User: The target is the CI repressor from Acetobacteraceae: MTPRELISRVGGPTVLARALRLRHSTPILWKEIPPKHCPTIEAAFGIPREQLRPDLYRQTLPARSKRKEPANA

The starting nanobody is: QVQLVESGGGLVQAGGSLRLSCAASGFTVSDNNMGWYRQAPGKQRELVAAIFSDGLLLYADFVKGRFTISRGNAKNTVYLQMNSLSVEDTAVYYCATPMRRGPGSPIRQYWGQGTQVTVSS

Predicted structure:
């Protein structure tokens, strides 16, 4: 997913910047969605990090998208 | 079981107001990031407003101060007050929250069934 596509889905660059606690102009300048923001975007808008950066998460995330710690009942 | 039920939609004249409600069960709205989305015919679903668990409020650029998201924690309900409505606001409005379906599962959006808002000119 490109930064432009993300901005369109979440209703604007200011909306995205506020969700991430950034200055409102920062997401406009992105060439790619920064990996450090993918977990926060996922938690904020329900967009999986594998969709945001398929180049970075395809190799590492199928097992990591599963529970890391045992669930207590 | 997570359940979201939207209500308050209907037909309204341009310039009018509506208040949408999203009653939640199976989780606590104040512990979660809650959002209102809309989908007009032939368009993709888009964010309208969000209220985060920490109280952060987000509004899409097209809202332009016309809408207010809030929550009633005692009623476990999220609201969308919509003022100064125009025909461009005609859509199905959905309440949503990002949730894990179980431990170790990926986060996904959990959606209600939606409520129709129709603005006549």
């Amino acid at each position: 997913m490109t930064p432009r596509e993300l901005i369109s889905r979440v209703g604007g660059p200011t909306v995205l910047a506020r969700a991430l606690r950034l200055r409102h102009s920062t997401p406009i300048l992105w060439k790619e969605i920064p990996p450090k923001h993918c977990p926060t975007i996922e938690a904020a808008f329900g967009i999986p990090r594998e969709q945001l950066r398929p180049d970075l998460y395809r190799q590492t995330l199928p097992a990591r998208s599963k529970r890391k710690e045992p669930a207590n009942a | 079981q997570v359940q979201l039920v939207e209500s308050g939609g209907g037909l309204v004249q341009a310039g009018g107001s509506l208040r949408l409600s999203c009653a939640a069960s199976g989780f606590t709205v104040s512990d979660n990031n809650m959002g209102w989305y809309r989908q007009a015919p032939g368009k993709q679903r888009e964010l309208v407003a969000a209220i985060f668990s920490d109280g952060l409020l987000l509004y899409a650029d097209f809202v332009k101060g016309r809408f207010t998201i809030s929550r009633g924690n005692a009623k476990n309900t999220v609201y969308l007050q919509m003022n100064s409505l125009s025909v461009e606001d005609t859509a199905v409005y959905y309440c949503a929250t990002p949730m894990r379906r179980g431990p170790g599962s990926p986060i996904r959006q959990y959606w209600g069934q939606g409520t129709q808002v129709t603005v006549s000119s």

All structures and binding effects here are inferred by computation, not observed.

Round 1 mutates binder leucine 56 to aspartate and glutamine 109 to methionine, numbering sequentially along the chain. What happens?

Model: Leu56, in CDR2, rests against target Arg18. Gln109, in CDR3, touches target Phe45 and Gly46 and hydrogen-bonds to the Phe45 backbone. Predicted affinity falls sharply, and no reliable binding arrangement emerges. Methionine lacks glutamine's hydrogen-bonding amide and aspartate offers less nonpolar surface than leucine, so either could be responsible.

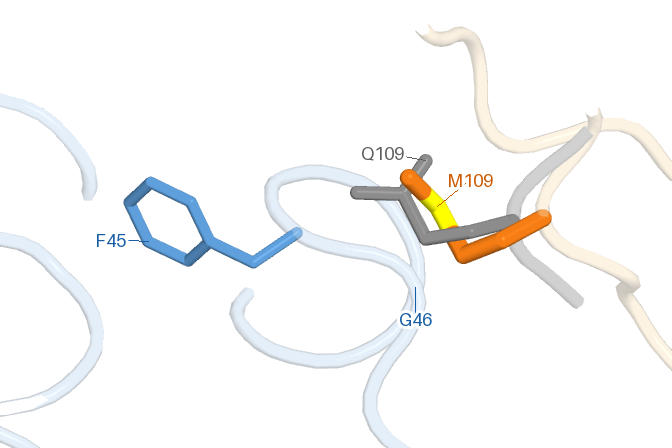
Glutamine 109 to methionine, overlaid on the earlier pose, with the old side chain gray, the new one orange, and target Phe45 and Gly46 blue. Only one of the repeated predictions is pictured each time, with dashes for its possible hydrogen bonds; the text follows the consensus of the predictions, so the two can differ.

User: What about proline 106 to arginine in round 2?

Model: Pro106, in CDR3, has no consistent contact with the target. Predicted affinity rises, making this the reference, the best design so far and the base for further mutations. Arg106 forms a salt bridge with target Glu50, probably because its long, positive side chain reaches a charge that proline leaves unused.

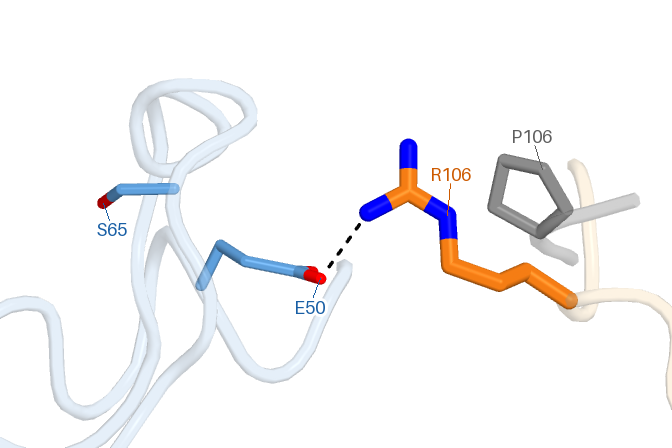
Proline 106 to arginine, with target Glu50 and Ser65.

User: Round 3 changes leucine 56 to methionine and leucine 57 to aspartate. How does it fare?

Model: Both CDR2 residues meet target Arg18, Leu56 by packing and Leu57 through a backbone hydrogen bond. The predicted loss is large. Met56 touches target Arg18 and Arg21, and Asp57 keeps the bond. Elsewhere, binder Leu58 loses target Phe45, and binder Arg106 nears the like-charged target Arg49. The interface may have shifted, but neither mutation can be singled out.

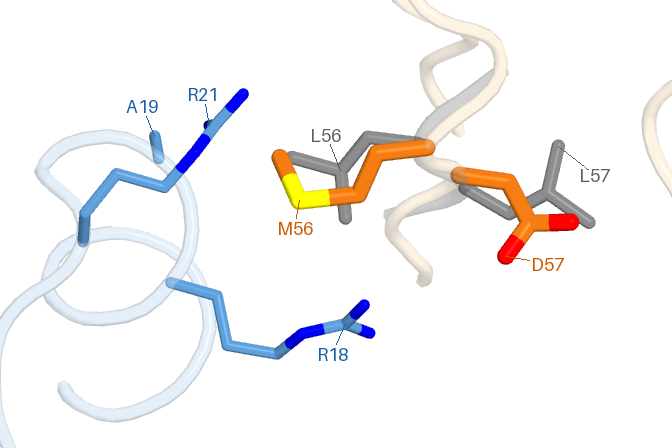
Leucine 56 to methionine and leucine 57 to aspartate, with target Arg18, Ala19 and Arg21.

User: And round 4, tyrosine 59 to phenylalanine with glutamine 109 to aspartate?

Model: Tyr59, in CDR2, only grazes target Val15, while Gln109 bonds to the target's Phe45 backbone and touches its Gly46. Predicted affinity falls steeply, leaving the binder's placement uncertain. Aspartate cannot donate a hydrogen bond to a backbone carbonyl, a plausible cause, though its effect is not isolated.

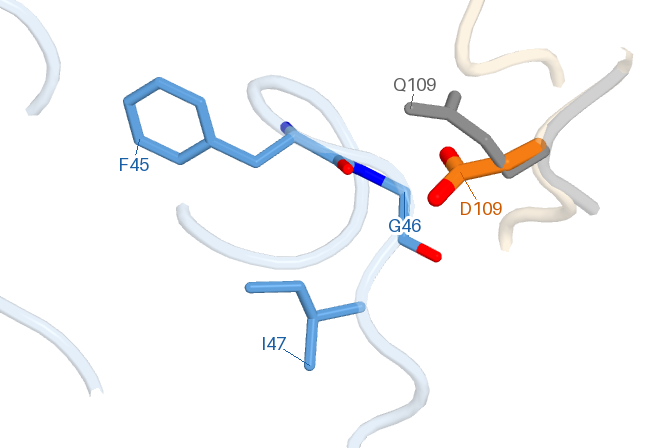
Glutamine 109 to aspartate, overlaid on the earlier pose, with target Phe45, Gly46 and Ile47.

User: Round 5 takes tyrosine 59 to tryptophan and arginine 106 to asparagine. What follows?

Model: Tyr59 brushes target Val15, and Arg106 pairs with target Glu50. A large predicted loss follows, with no dependable model of the complex. Short, neutral asparagine cannot keep the salt bridge, and tryptophan's bulk may also interfere.

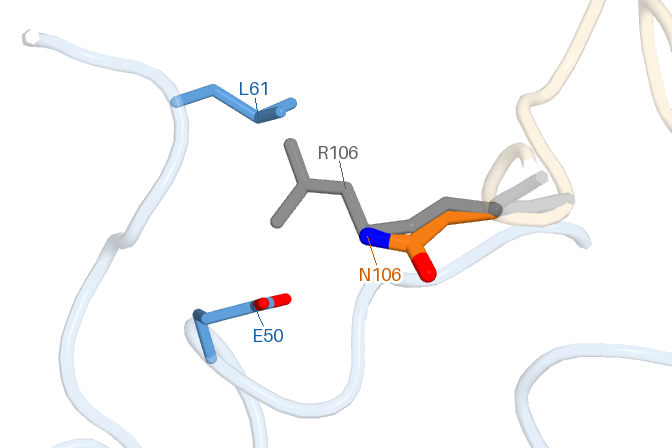
Arginine 106 to asparagine, with target Glu50 and Leu61.

User: What does round 6 give, with tyrosine 59 to methionine and isoleucine 107 to asparagine?

Model: Tyr59 skims target Val15, and Ile107, in CDR3, lies against target Glu42 and Ala43. Predicted affinity falls far below the reference. Met59 still skims Val15, but Asn107 keeps only Ala43. Binder Asn33 loses its hydrogen bond to target Ala43, and binder Pro98 leaves target Gly46. A polar residue at 107 may loosen this patch, although Met59 could contribute.

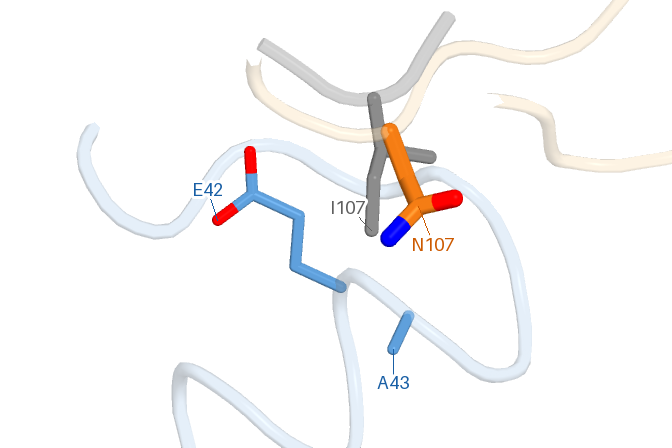
Isoleucine 107 to asparagine, with the earlier binder overlaid on the new pose beside target Glu42 and Ala43.

User: Round 7 combines asparagine 33 to tyrosine with arginine 106 to tyrosine. What is the effect?

Model: Asn33, in CDR1, hydrogen-bonds to the backbone of target Ala43, and Arg106 bridges to target Glu50. The pair brings a heavy predicted loss, and the binder cannot be placed with confidence. Crowding at 33 and the missing charge at 106 are both candidates.

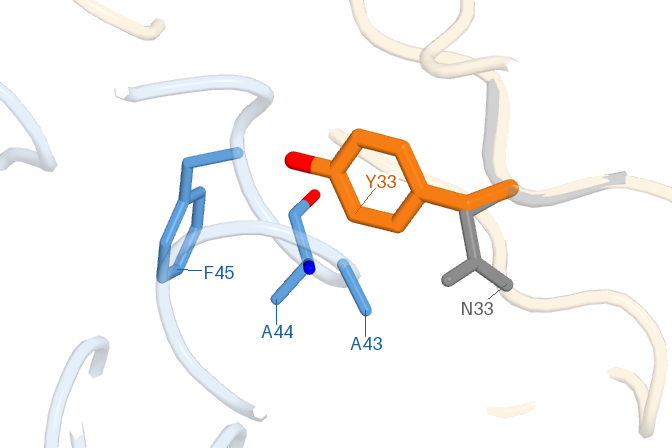
Asparagine 33 to tyrosine, overlaid on the earlier pose, with target Ala43, Ala44 and Phe45.

User: How about leucine 56 to phenylalanine and proline 98 to serine in round 8?

Model: Leu56 contacts target Arg18, and Pro98, in CDR3, sits against target Ala43 and Gly46. Predicted affinity falls greatly, with no trustworthy geometry to inspect. The aromatic ring may fit poorly, or serine may relax a loop that proline stiffens.

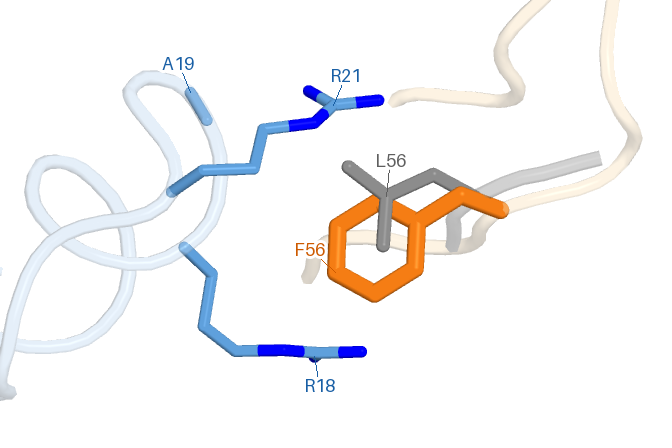
Leucine 56 to phenylalanine, overlaid on the earlier pose, with target Arg18, Ala19 and Arg21.

User: Round 9 changes leucine 56 to isoleucine. What happens?

Model: Leu56 lies along target Arg18. The result is a large predicted loss, without a well-defined complex. Isoleucine matches leucine in size and nonpolar character but branches nearer the backbone, which suggests that shape matters here.

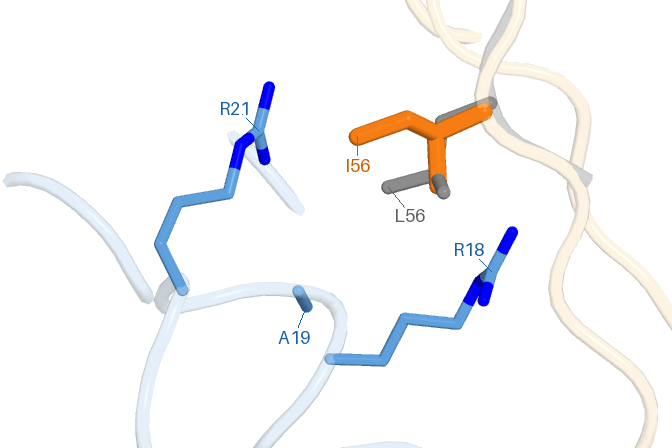
Leucine 56 to isoleucine, with target Arg18, Ala19 and Arg21.

User: And aspartate 54 to glutamate in round 10?

Model: Asp54, in CDR2, forms a salt bridge with target Arg21. Predicted affinity falls. Glu54 finds no lasting partner, and binder Pro98 loses target Gly46. The charge is unchanged, so the extra carbon probably carries it out of position.

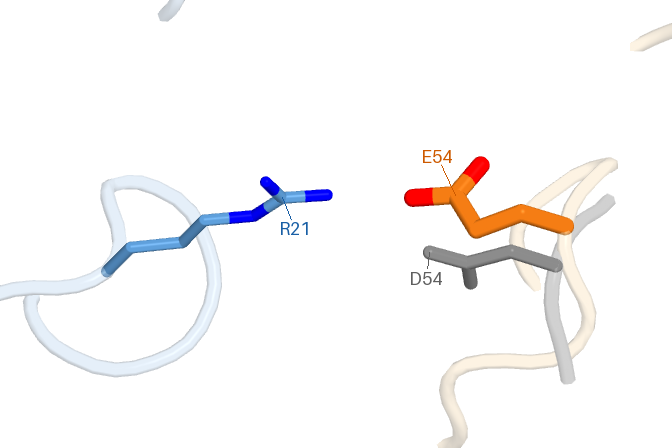
Aspartate 54 to glutamate, with target Arg21.

User: What comes of round 11, arginine 106 to phenylalanine?

Model: Arg106 pairs with target Glu50. Predicted affinity falls sharply. Phe106 makes only glancing contact with target Glu50 and Gln59. This single mutation suggests that bulk cannot substitute for the positive charge, consistent with the asparagine and tyrosine variants.

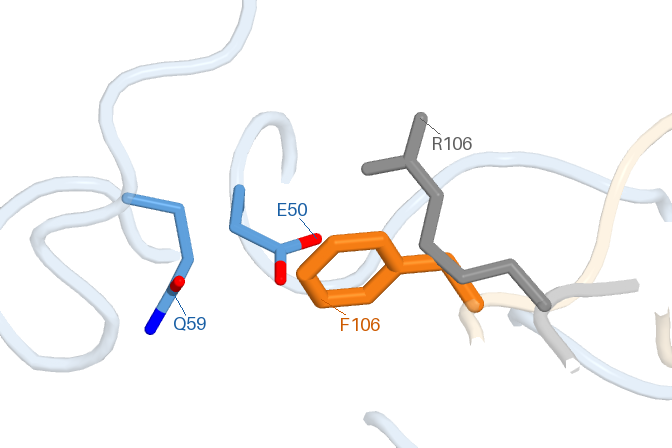
Arginine 106 to phenylalanine, with target Glu50 and Gln59.

User: Round 12 mutates tyrosine 59 to isoleucine. How does it compare?

Model: Tyr59 has only marginal contact with target Val15. There is a predicted gain, and Ile59 joins Arg106 in the reference. Ile59 is just as marginal against Val15, while binder framework residue Leu47 gains target Phe45 and binder Pro98 loses target Gly46. The mutated residue's own contacts do not explain the gain, which may be indirect.

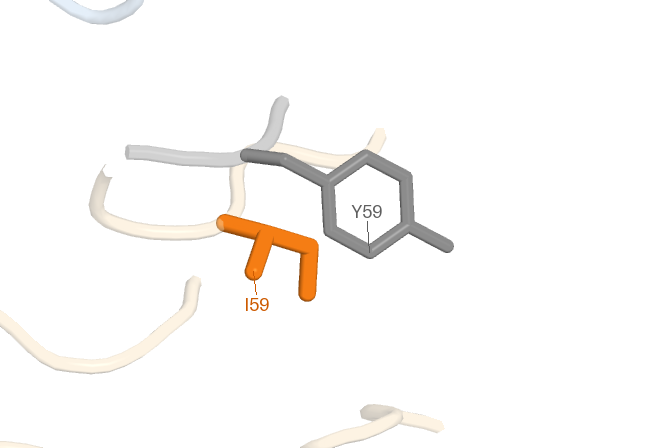
Tyrosine 59 to isoleucine, with no target residue near enough to draw.

User: What about asparagine 33 to tyrosine alone, in round 13?

Model: Asn33 bonds to the backbone of target Ala43. The predicted loss is large, and no convincing complex forms. Tyrosine therefore suffices for a loss here, perhaps because its ring cannot fit where the small amide reaches the target backbone.

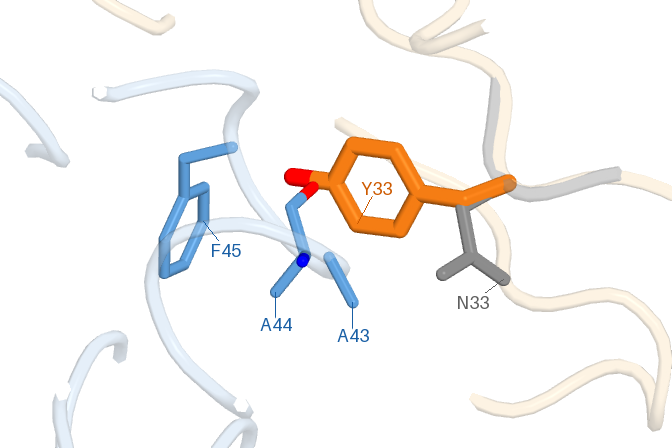
Asparagine 33 to tyrosine, superimposed on the earlier pose beside target Ala43, Ala44 and Phe45.

User: And asparagine 33 to methionine in round 14?

Model: The same hydrogen bond from Asn33 to target Ala43 is involved. Predicted affinity falls steeply, and the binding arrangement is unresolved. Flexible methionine also lacks the amide, so both replacements point toward a need for a short hydrogen-bonding side chain.

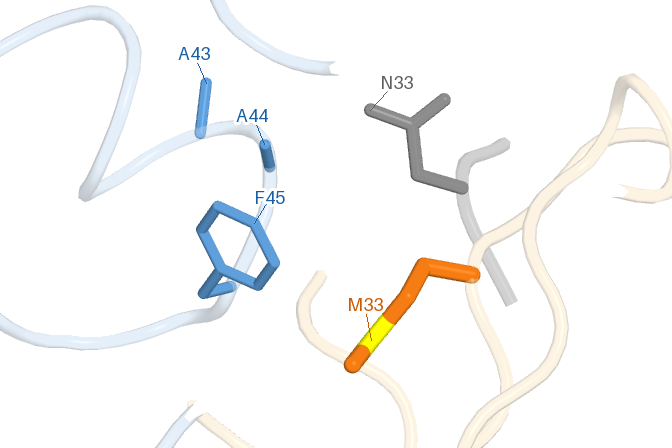
Asparagine 33 to methionine, with target Ala43, Ala44 and Phe45.

User: Round 15 pairs isoleucine 107 to phenylalanine with glutamine 109 to asparagine. What results?

Model: Ile107 rests on target Glu42 and Ala43, while Gln109 bonds to the target's Phe45 backbone and touches its Gly46. Predicted affinity rises, and both mutations enter the reference. Phe107 keeps both partners, and Asn109 keeps the hydrogen bond but not the Gly46 contact. Binder Pro98 now meets target Phe45 and Gly46. A broader ring and a shorter amide may seat CDR3 more snugly, though their contributions cannot be separated.

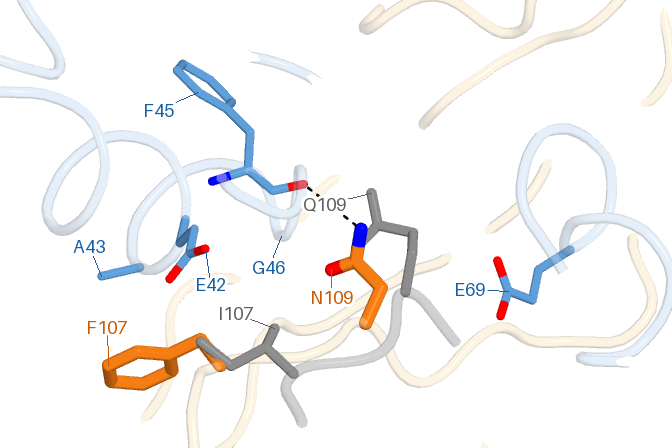
Isoleucine 107 to phenylalanine and glutamine 109 to asparagine, with target Glu42, Ala43, Phe45, Gly46 and Glu69.

User: What does leucine 58 to glycine do in round 16?

Model: Leu58, in CDR2, nestles among target Val15, Arg18 and Phe45. The mutation causes a large predicted loss. Gly58 scarcely reaches Val15. Binder Phe52 trades target Ala44 for Phe45, and binder Arg106 picks up target Glu42, but these shifts apparently cannot replace leucine's nonpolar packing.

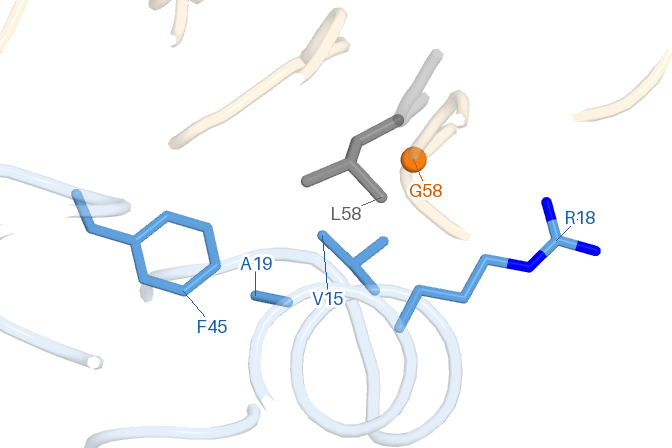
Leucine 58 to glycine, with target Val15, Arg18, Ala19 and Phe45.

User: Round 17 changes arginine 108 to glutamate. What is predicted?

Model: Arg108, in CDR3, has no stable partner on the target. Predicted affinity falls. Glu108 lightly touches target Gly46, and binder Phe107 gains a backbone hydrogen bond to target Glu42. These contacts do not explain the loss, though reversing a charge in a loop facing acidic target residues might.

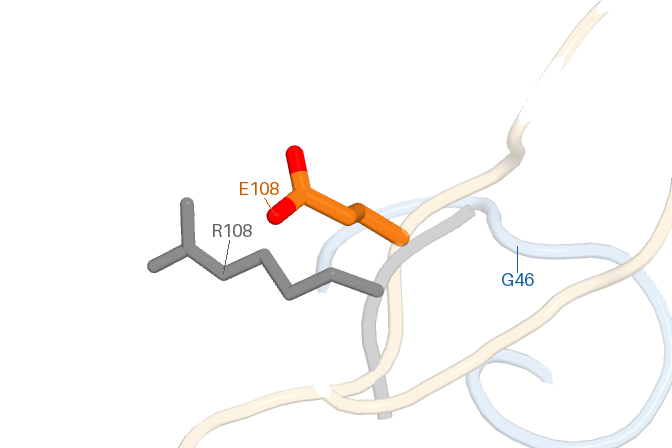
Arginine 108 to glutamate, with target Gly46.

User: And leucine 58 to valine in round 18?

Model: Leu58 spans target Val15, Arg18 and Phe45. The outcome is a predicted loss, milder than with glycine. Val58 holds on to Val15 alone, suggesting that valine has suitable chemistry but too little reach.

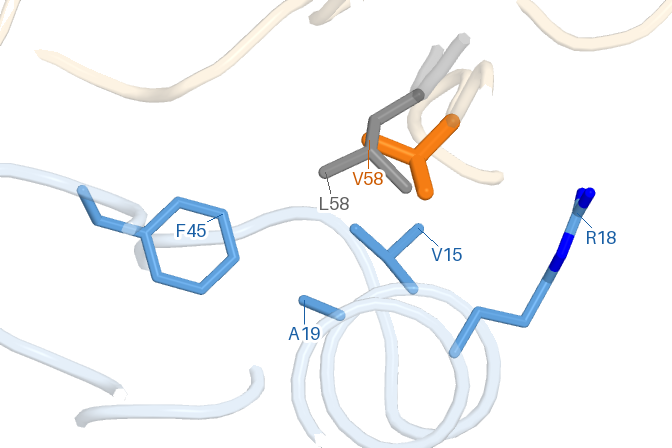
Leucine 58 to valine, with target Val15, Arg18, Ala19 and Phe45.

User: Which design comes out best, and what does this target want from a binder?

Model: The best is the round 15 design: QVQLVESGGGLVQAGGSLRLSCAASGFTVSDNNMGWYRQAPGKQRELVAAIFSDGLLLIADFVKGRFTISRGNAKNTVYLQMNSLSVEDTAVYYCATPMRRGPGSRFRNYWGQGTQVTVSS

It carries tyrosine 59 to isoleucine, proline 106 to arginine, isoleucine 107 to phenylalanine and glutamine 109 to asparagine. Its predicted affinity is far above the starting design's, and its interface is modelled with confidence.

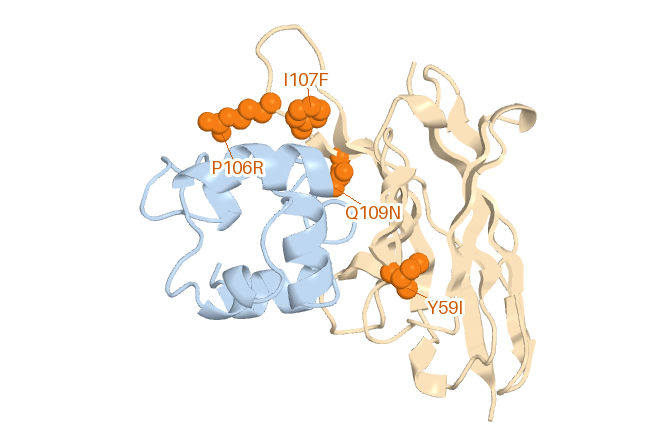
The whole final complex, with the target pale blue, the binder pale orange and the mutated side chains as orange spheres.

The predictions favor amides that hydrogen-bond to the target backbone, binder Asn33 to Ala43 and binder Asn109 to Phe45. They also favor two well-placed charges, binder Asp54 opposite target Arg21 and binder Arg106 opposite target Glu50, even though Arg106 also lies against the positive target Arg49.

For packing, they favor leucine at binder position 56 against target Arg18, and at 58 across target Val15, Arg18 and Phe45. A sizeable nonpolar residue appears to suit binder position 107, over target Glu42 and Ala43, and isoleucine is preferred to tyrosine at 59 for unclear reasons. Binder Phe52 and Pro98 add packing, and the framework contributes hydrogen bonds from Tyr37, Leu47 and Asp61 to the backbones of target Phe45, Arg9 and Gly11, respectively, though no single mutation tests these five.

The predictions argue against replacing the binder's amide at 33, lengthening the acid at 54, moving the branch at 56, shrinking 58, removing the charge at 106 or reversing it at 108. Even conservative swaps bring predicted losses, so reach and shape appear to matter alongside chemical class.